# Shaping a Nanobody Interface on a Biotin Carrier Domain

## The site and the starting contacts

The target is the biotin carboxyl carrier protein subunit of a bacterial acetyl-CoA carboxylase, the part that carries the enzyme's biotin. Its binding site poses a mixed problem: greasy side chains that would welcome packing lie among acids and bases that would punish a misplaced charge. A binder must cover the first without offending the second.

Target sequence: MIRVNSEMAGSVWKLLVAVGDEVAEGADLLLLESMKMEIPVAAPAKGKVAEIRVEEGETVAEGQLLLVLAS

Starting nanobody sequence: QVQLQESGGGLVQAGSSLRLACAATGSLSNFYYVGWYRQAPGKQRGMVAIIDTDGRTRYADSVKGRFTISRDNAKNTVYLQMNSLKPEDTATYYCHAYSRRYVNGLITSERYWGQGTQVTVSS

Numbering runs sequentially along each chain. Structures and outcomes alike were computed: each verdict on binding comes from rating a predicted interface, and nothing was measured.

On the target, Trp13, Leu16, Leu31 and Met37 offer hydrophobic surface, while Asp21, Asp28, Glu33 and Glu38 supply negative charge and Lys14 and Lys36 positive charge. In the starting model, the binder's Tyr32 and Tyr33 (CDR1) packed on target Leu16 and Leu31. Ile50, Asp52 and Arg58 (CDR2) met Trp13 and Lys14, and a long CDR3 ran past Asp21, Val23 and Asp28.

## CDR2 over Trp13, CDR1 beside Leu31

Trial 1 combined three swaps: aspartate 52 to leucine, arginine 58 to leucine and serine 109 to threonine. Predicted affinity fell, so the starting nanobody remained the working design. Asp52 had formed a salt bridge with target Lys14, Arg58 had packed on Trp13 and hydrogen-bonded to its backbone, and Ser109 had hydrogen-bonded to the backbone of Asp28. The model gave no reliable placement for the variant, so its new contacts are unknown. Losing two charged partners at once may have contributed.

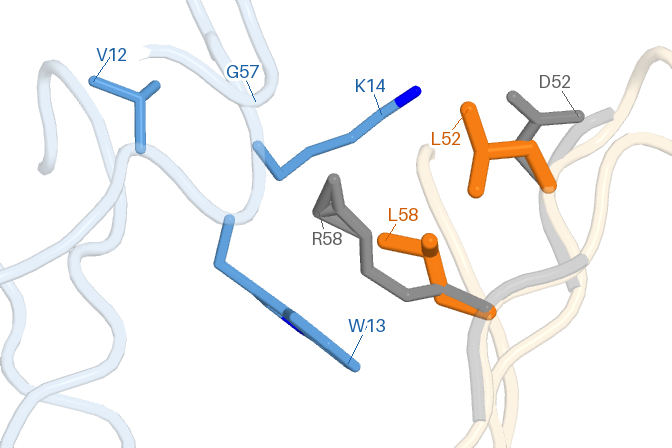
Arginine 58 to leucine and aspartate 52 to leucine near target Trp13 and Lys14, with the old side chains in gray, the new ones in orange and the target's residues in blue. Each close-up shows one of several predicted models, with close polar atoms joined by dashes; the text goes by what most predictions agree on, which may be fewer bonds.

Trial 2 made a single swap in CDR1, tyrosine 33 to leucine. The variant was predicted to bind far more tightly and became the working design. Tyr33 had packed on target Leu31; Leu33 packed on both Leu31 and Glu38. Elsewhere, the binder's Arg56 gained a salt bridge with target Glu56, while Tyr98 lost its packing on Leu16. A plausible reason is that leucine, smaller and fully hydrophobic, suited the greasy surface of Leu31 better.

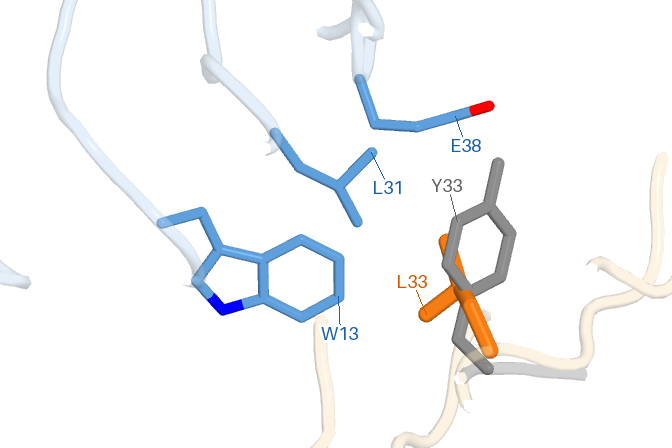
Tyrosine 33 to leucine, with target Trp13, Leu31 and Glu38.

Trial 3 took leucine 33 back to tyrosine, alongside arginine 56 to lysine and arginine 58 to leucine. The predicted effect was strongly negative, and the working design stood. By now Arg58 packed on Trp13 and Glu33 and formed a salt bridge with Glu33, while Arg56 paired with Glu56. No dependable pose emerged for the variant. The return of tyrosine 33 probably hurt, given trial 2, but the other two swaps may share the blame.

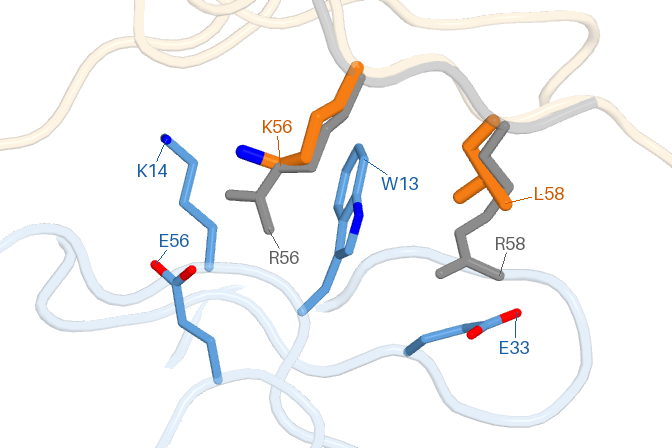
Arginine 58 to leucine and arginine 56 to lysine, with target Trp13, Lys14, Glu33 and Glu56.

Trial 4 brought together isoleucine 50 to leucine, aspartate 52 to leucine and serine 109 to threonine. Predicted affinity rose, and all three swaps were carried forward. Leu50 kept the packing on Trp13 and added Glu38. Leu52 gave up the salt bridge with Lys14 but packed on Trp13 and Lys14, while Thr109 held the same contacts with Ala27 and Asp28 that serine had made. The added hydrophobic cover on Trp13 may explain the gain, though the trial cannot divide the credit.

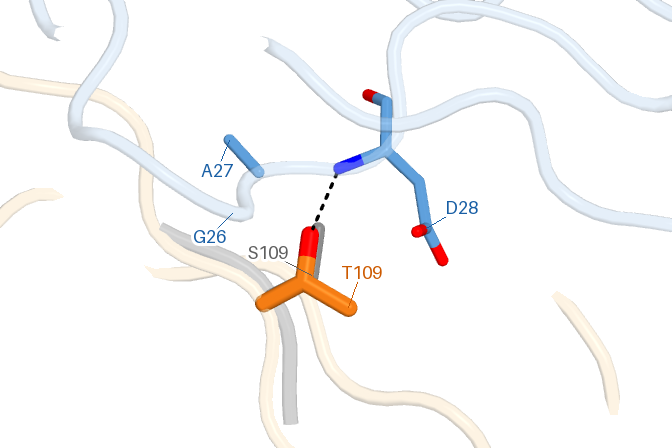
Serine 109 to threonine, with target Gly26, Ala27 and Asp28.

## CDR1 and CDR3 around Asp28

Trial 5 tested tyrosine 32 to glutamate, leucine 52 to phenylalanine and threonine 109 to glutamate. This combination was predicted to bind much worse and was set aside. Tyr32 had packed on target Leu16, Asp28 and Leu31 and hydrogen-bonded to Asp28, and Thr109 also sat against Asp28. The variant's pose could not be trusted. Two new acids so close to an aspartate would be expected to repel it, which is the likeliest problem.

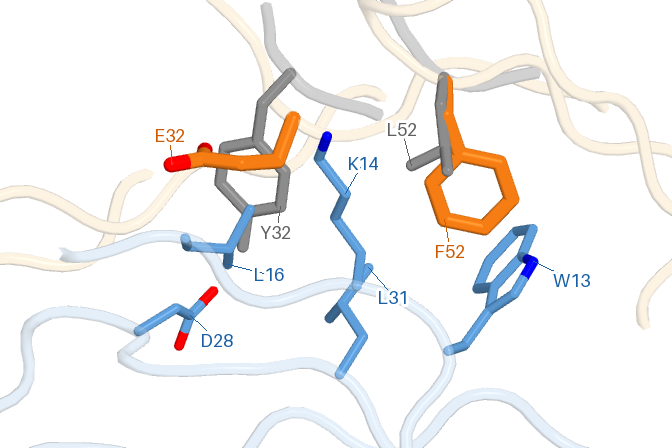
Tyrosine 32 to glutamate and leucine 52 to phenylalanine, with target Trp13, Lys14, Leu16, Asp28 and Leu31.

Trial 6 changed only CDR3: tyrosine 98 to lysine, leucine 106 to tyrosine and arginine 111 to tyrosine. There was a large predicted loss, and the working design was kept. Tyr98 had packed on Pro40, Leu106 on a stretch comprising Glu22, Val23, Ala24 and Lys46, and Arg111 had formed a salt bridge with Asp28. The variant's own contacts could not be resolved. Tyrosine carries no charge to replace arginine's at Asp28, which may account for part of the loss.

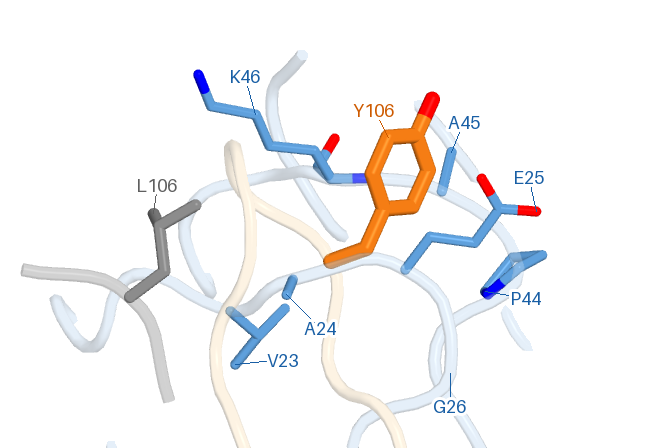
Leucine 106 to tyrosine, with target Val23, Ala24, Glu25, Gly26, Pro44, Ala45 and Lys46.

Trial 7 paired tyrosine 32 to asparagine with leucine 52 to glutamate and leucine 106 to isoleucine. Predicted affinity dropped sharply, and none of the swaps was retained. The old side chains had packed on Leu16 and Leu31, on Trp13, and on Val23 and its neighbors, respectively. Again the model offered no settled arrangement. Asparagine and glutamate both put polar groups where greasy contact had been, a probable cost.

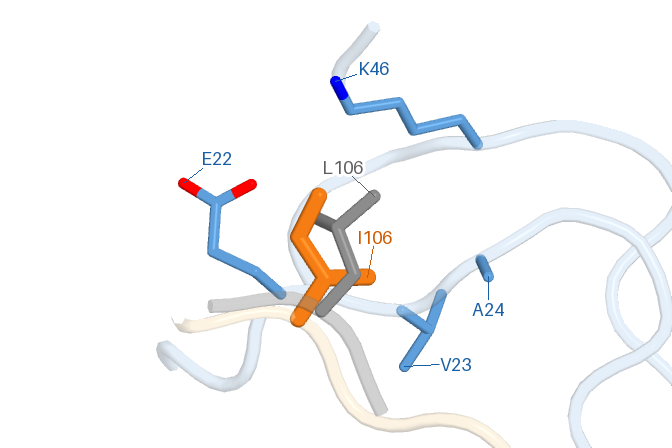
Leucine 106 to isoleucine, with target Glu22, Val23, Ala24 and Lys46.

## The Trp13 face and the strand by Val23

Trial 8 joined leucine 50 to isoleucine, arginine 58 to leucine and threonine 109 to asparagine. The variant was predicted to bind far more weakly, leaving the working design in place. Leu50 had packed on Trp13 and Glu38, Arg58 had paired with Glu33, and Thr109 had hydrogen-bonded to the backbone of Asp28. With no trustworthy pose, the contacts do not show which change mattered.

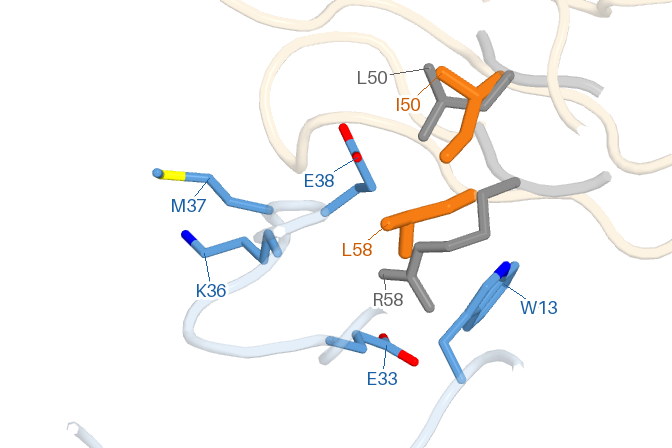
Arginine 58 to leucine and leucine 50 to isoleucine, with target Trp13, Glu33, Lys36, Met37 and Glu38.

Trial 9 moved to aspartate 54 to histidine, glycine 105 to serine and isoleucine 107 to tryptophan. The predicted effect was heavily negative, and the trio was dropped. Asp54 had held a salt bridge with Lys14, and Gly105 had made only slight contact with Glu22. Ile107 had packed on Asp21 and Val23, while its backbone hydrogen-bonded with the backbones of Glu22 and Ala24. The variant could not be placed with confidence; tryptophan's much greater bulk may not have fitted so close a contact.

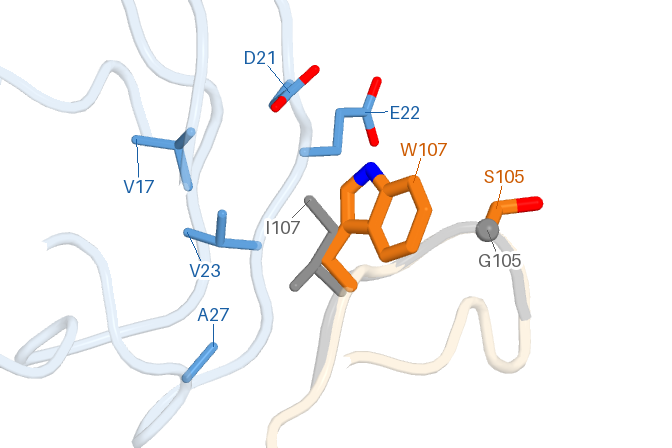
Isoleucine 107 to tryptophan and glycine 105 to serine, with target Val17, Asp21, Glu22, Val23 and Ala27.

## CDR3 by Pro40, CDR2 by Glu56

Trial 10 isolated one swap, tyrosine 98 to leucine. Binding was predicted to be weaker, so Tyr98 stayed. Its packing on Pro40 disappeared, and Leu98 made just a marginal contact with Asp28. Leu33 also lost its packing on Trp13, although Arg111 gained a hydrogen bond to the backbone of Gly26. In this setting, the smaller side chain apparently covered too little of the target.

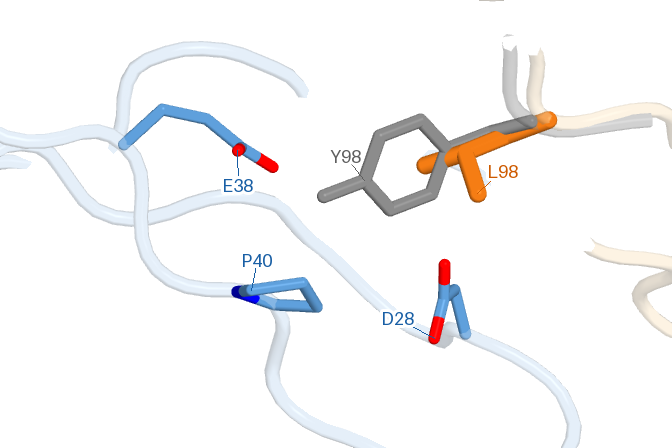
Tyrosine 98 to leucine, with target Asp28, Glu38 and Pro40.

Trial 11 stayed within CDR2, with leucine 50 to isoleucine, arginine 56 to asparagine and threonine 57 to methionine. The result was a predicted loss, and the working design did not change. Ile50 kept the contacts with Trp13 and Glu38. Asn56 packed on Trp13 but lost arginine's hydrogen bond to that residue's backbone and its salt bridge with Glu56. Met57 found no lasting contact, where Thr57 had made only a slight one with Trp13. The missing charge at position 56 is the most visible candidate cause.

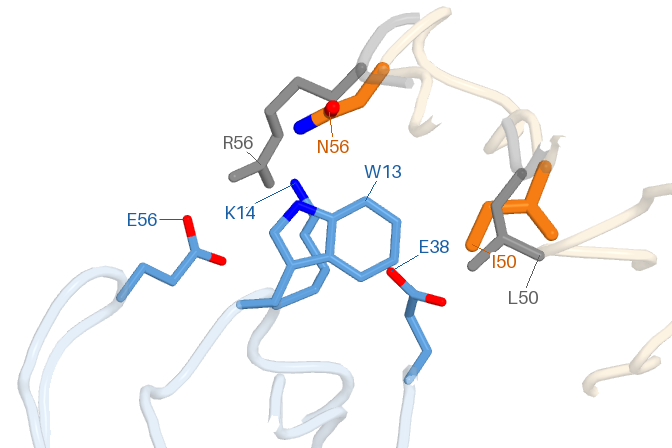
Leucine 50 to isoleucine and arginine 56 to asparagine, with target Trp13, Lys14, Glu38 and Glu56.

Trial 12 altered the end of CDR3: threonine 108 to valine, threonine 109 to leucine and arginine 111 to histidine. Predicted affinity fell steeply, and the swaps were discarded. Thr108 had contributed little, but Thr109 had hydrogen-bonded to the backbone of Asp28 and Arg111 had paired with that residue's charge. No firm pose was available. Leucine's side chain cannot form the hydrogen bond that threonine's did, a likely part of the loss.

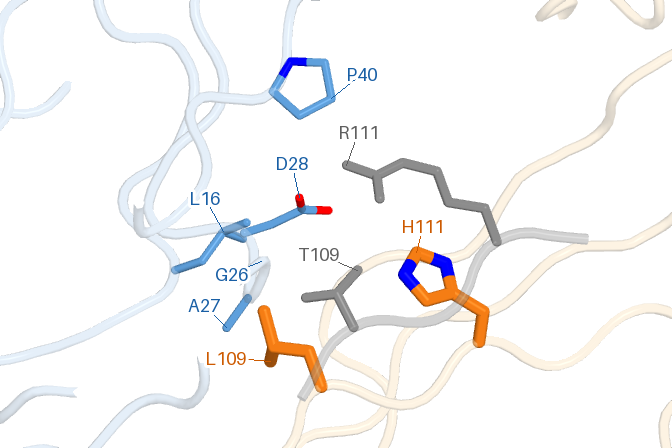
Threonine 109 to leucine and arginine 111 to histidine, with target Leu16, Gly26, Ala27, Asp28 and Pro40.

## Three loops acting together

Trial 13 put tyrosine 32 to valine with arginine 58 to leucine and threonine 109 to serine. The combination was predicted to bind worse and did not advance. Val32 kept only the packing on Leu16. Leu58 exchanged the salt bridge with Glu33 for broad packing on Trp13, Glu33, Lys36, Met37 and Glu38. Ser109 kept its Asp28 contacts but lost Ala27. Tyr98 gained contacts with Leu16 and Asp28, whereas Asp54 lost its salt bridge with Lys14, and the binder's Lys64 came near the like-charged Lys36. These mixed changes do not settle the cause.

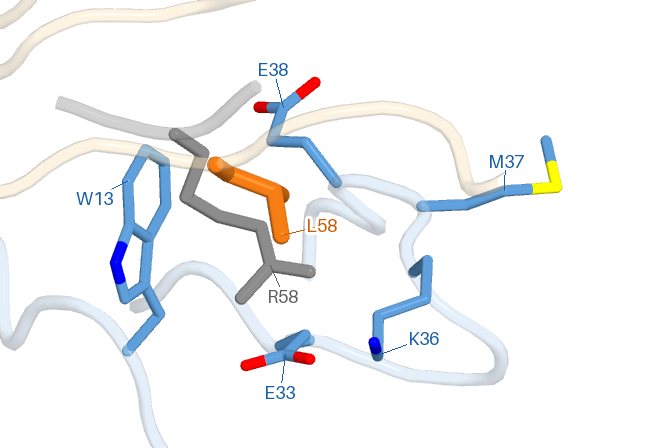
Arginine 58 to leucine, with target Trp13, Glu33, Lys36, Met37 and Glu38.

Trial 14 reused tyrosine 32 to valine and arginine 58 to leucine, now with tyrosine 98 to leucine and Thr109 left alone. Predicted affinity rose, and this variant became the working design. Val32 again packed on Leu16, and Leu58 on Trp13, Glu33, Lys36 and Glu38. Leu98 now packed on Leu31, and Arg111 added a salt bridge with Glu38. Against these gains, Asp61 lost a salt bridge with Lys36, and Lys64 again sat near that lysine. Better hydrophobic matching at Leu31 may have helped, but the benefit belongs to the combination.

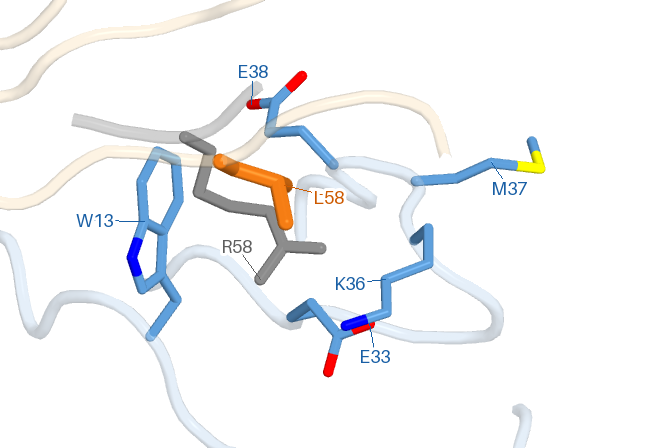
Arginine 58 to leucine, with target Trp13, Glu33, Lys36, Met37 and Glu38.

Trial 15 tried leucine 52 to tyrosine, arginine 100 to asparagine and arginine 111 to leucine. It brought a large predicted loss, and the working design held. Leu52 had packed on Trp13 and Lys14, Arg100 had hydrogen-bonded to the backbone of Leu16, and Arg111 had bridged to Asp28 and Glu38. The variant's pose was too uncertain to read. Leucine at 111 leaves two acids without their positive partner, a reasonable suspect.

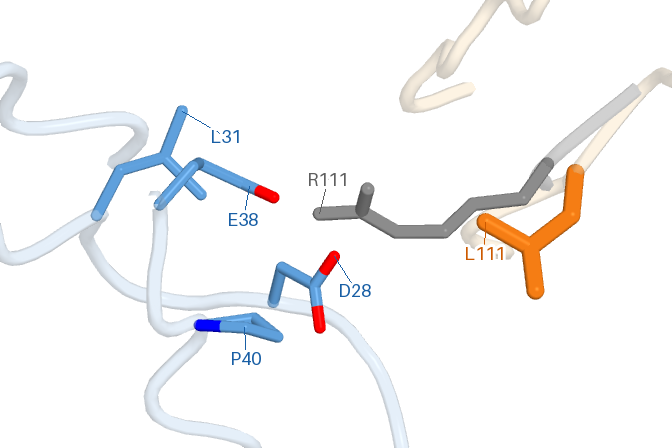
Arginine 111 to leucine, with target Asp28, Leu31, Glu38 and Pro40.

Trial 16 combined leucine 50 to isoleucine, leucine 52 to arginine and glutamate 110 to lysine. The variant was predicted to bind much more weakly and was rejected. Ile50 preserved the old packing, and position 110 had no lasting contact before or after. Arg52 still packed on Trp13 and Lys14 and gained a hydrogen bond to the backbone of Trp13, but Arg56 lost both its own bond there and its salt bridge with Glu56. Placing a positive charge beside Lys14 probably added repulsion.

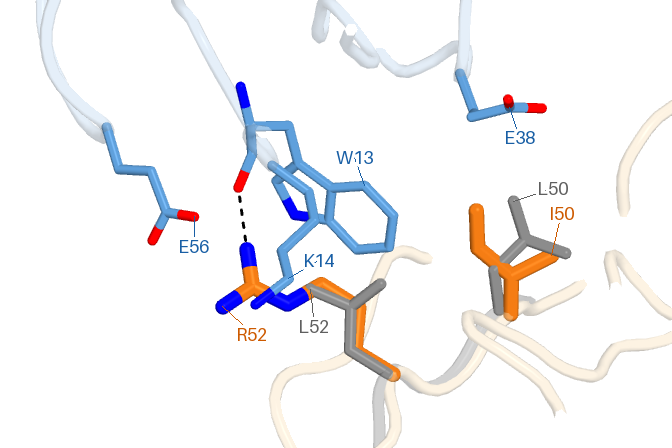
Leucine 52 to arginine and leucine 50 to isoleucine, with target Trp13, Lys14, Glu38 and Glu56.

## The finished interface

The best design overall was the one from trial 14, predicted to bind far more tightly than the starting nanobody. It carries Val32, Leu33, Leu50, Leu52, Leu58, Leu98 and Thr109.

Final nanobody sequence: QVQLQESGGGLVQAGSSLRLACAATGSLSNFVLVGWYRQAPGKQRGMVALILTDGRTLYADSVKGRFTISRDNAKNTVYLQMNSLKPEDTATYYCHALSRRYVNGLITTERYWGQGTQVTVSS

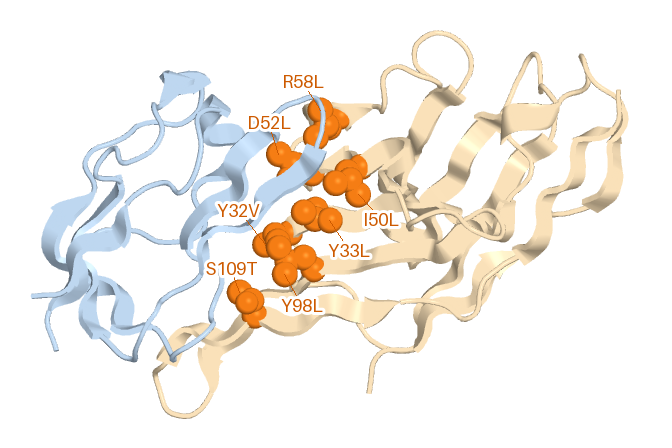
The whole final complex, with the target in pale blue, the binder in pale orange and the side chains that differ from the start as orange spheres.

## What this target wants from a binder

The predictions favor compact hydrophobic side chains over Trp13 and Leu31. Leucine at 33 has the clearest support, because it was tested alone. Leucine at 50 and 52 arrived in a favorable group; isoleucine at 50 made similar contacts, so that preference is tentative. Phenylalanine, tyrosine, glutamate and arginine at 52 appeared only in losing combinations.

Context matters at 32, 58 and 98. Leucine 98 was unfavorable alone yet belonged to the best combination, and leucine 58 lost in every other grouping. Valine 32 also appeared in one losing and one winning set. These three are best treated as a unit.

Around that greasy core, the predictions favor arginine at 111 facing Asp28 and Glu38, arginine at 56 facing Glu56, and arginine at 100 reaching the backbone of Leu16. Threonine at 109 suits the backbone of Asp28, with serine a workable starting point. Leucine 106 and isoleucine 107 are worth keeping along the strand by Val23. Replacements at these positions lost, though always in company.

The patterns to avoid are new acids near Asp28, added positive charge beside Lys14, polar groups over the hydrophobic patches, and great bulk at 107. Each is an inference from combined swaps, and a good candidate for testing one at a time.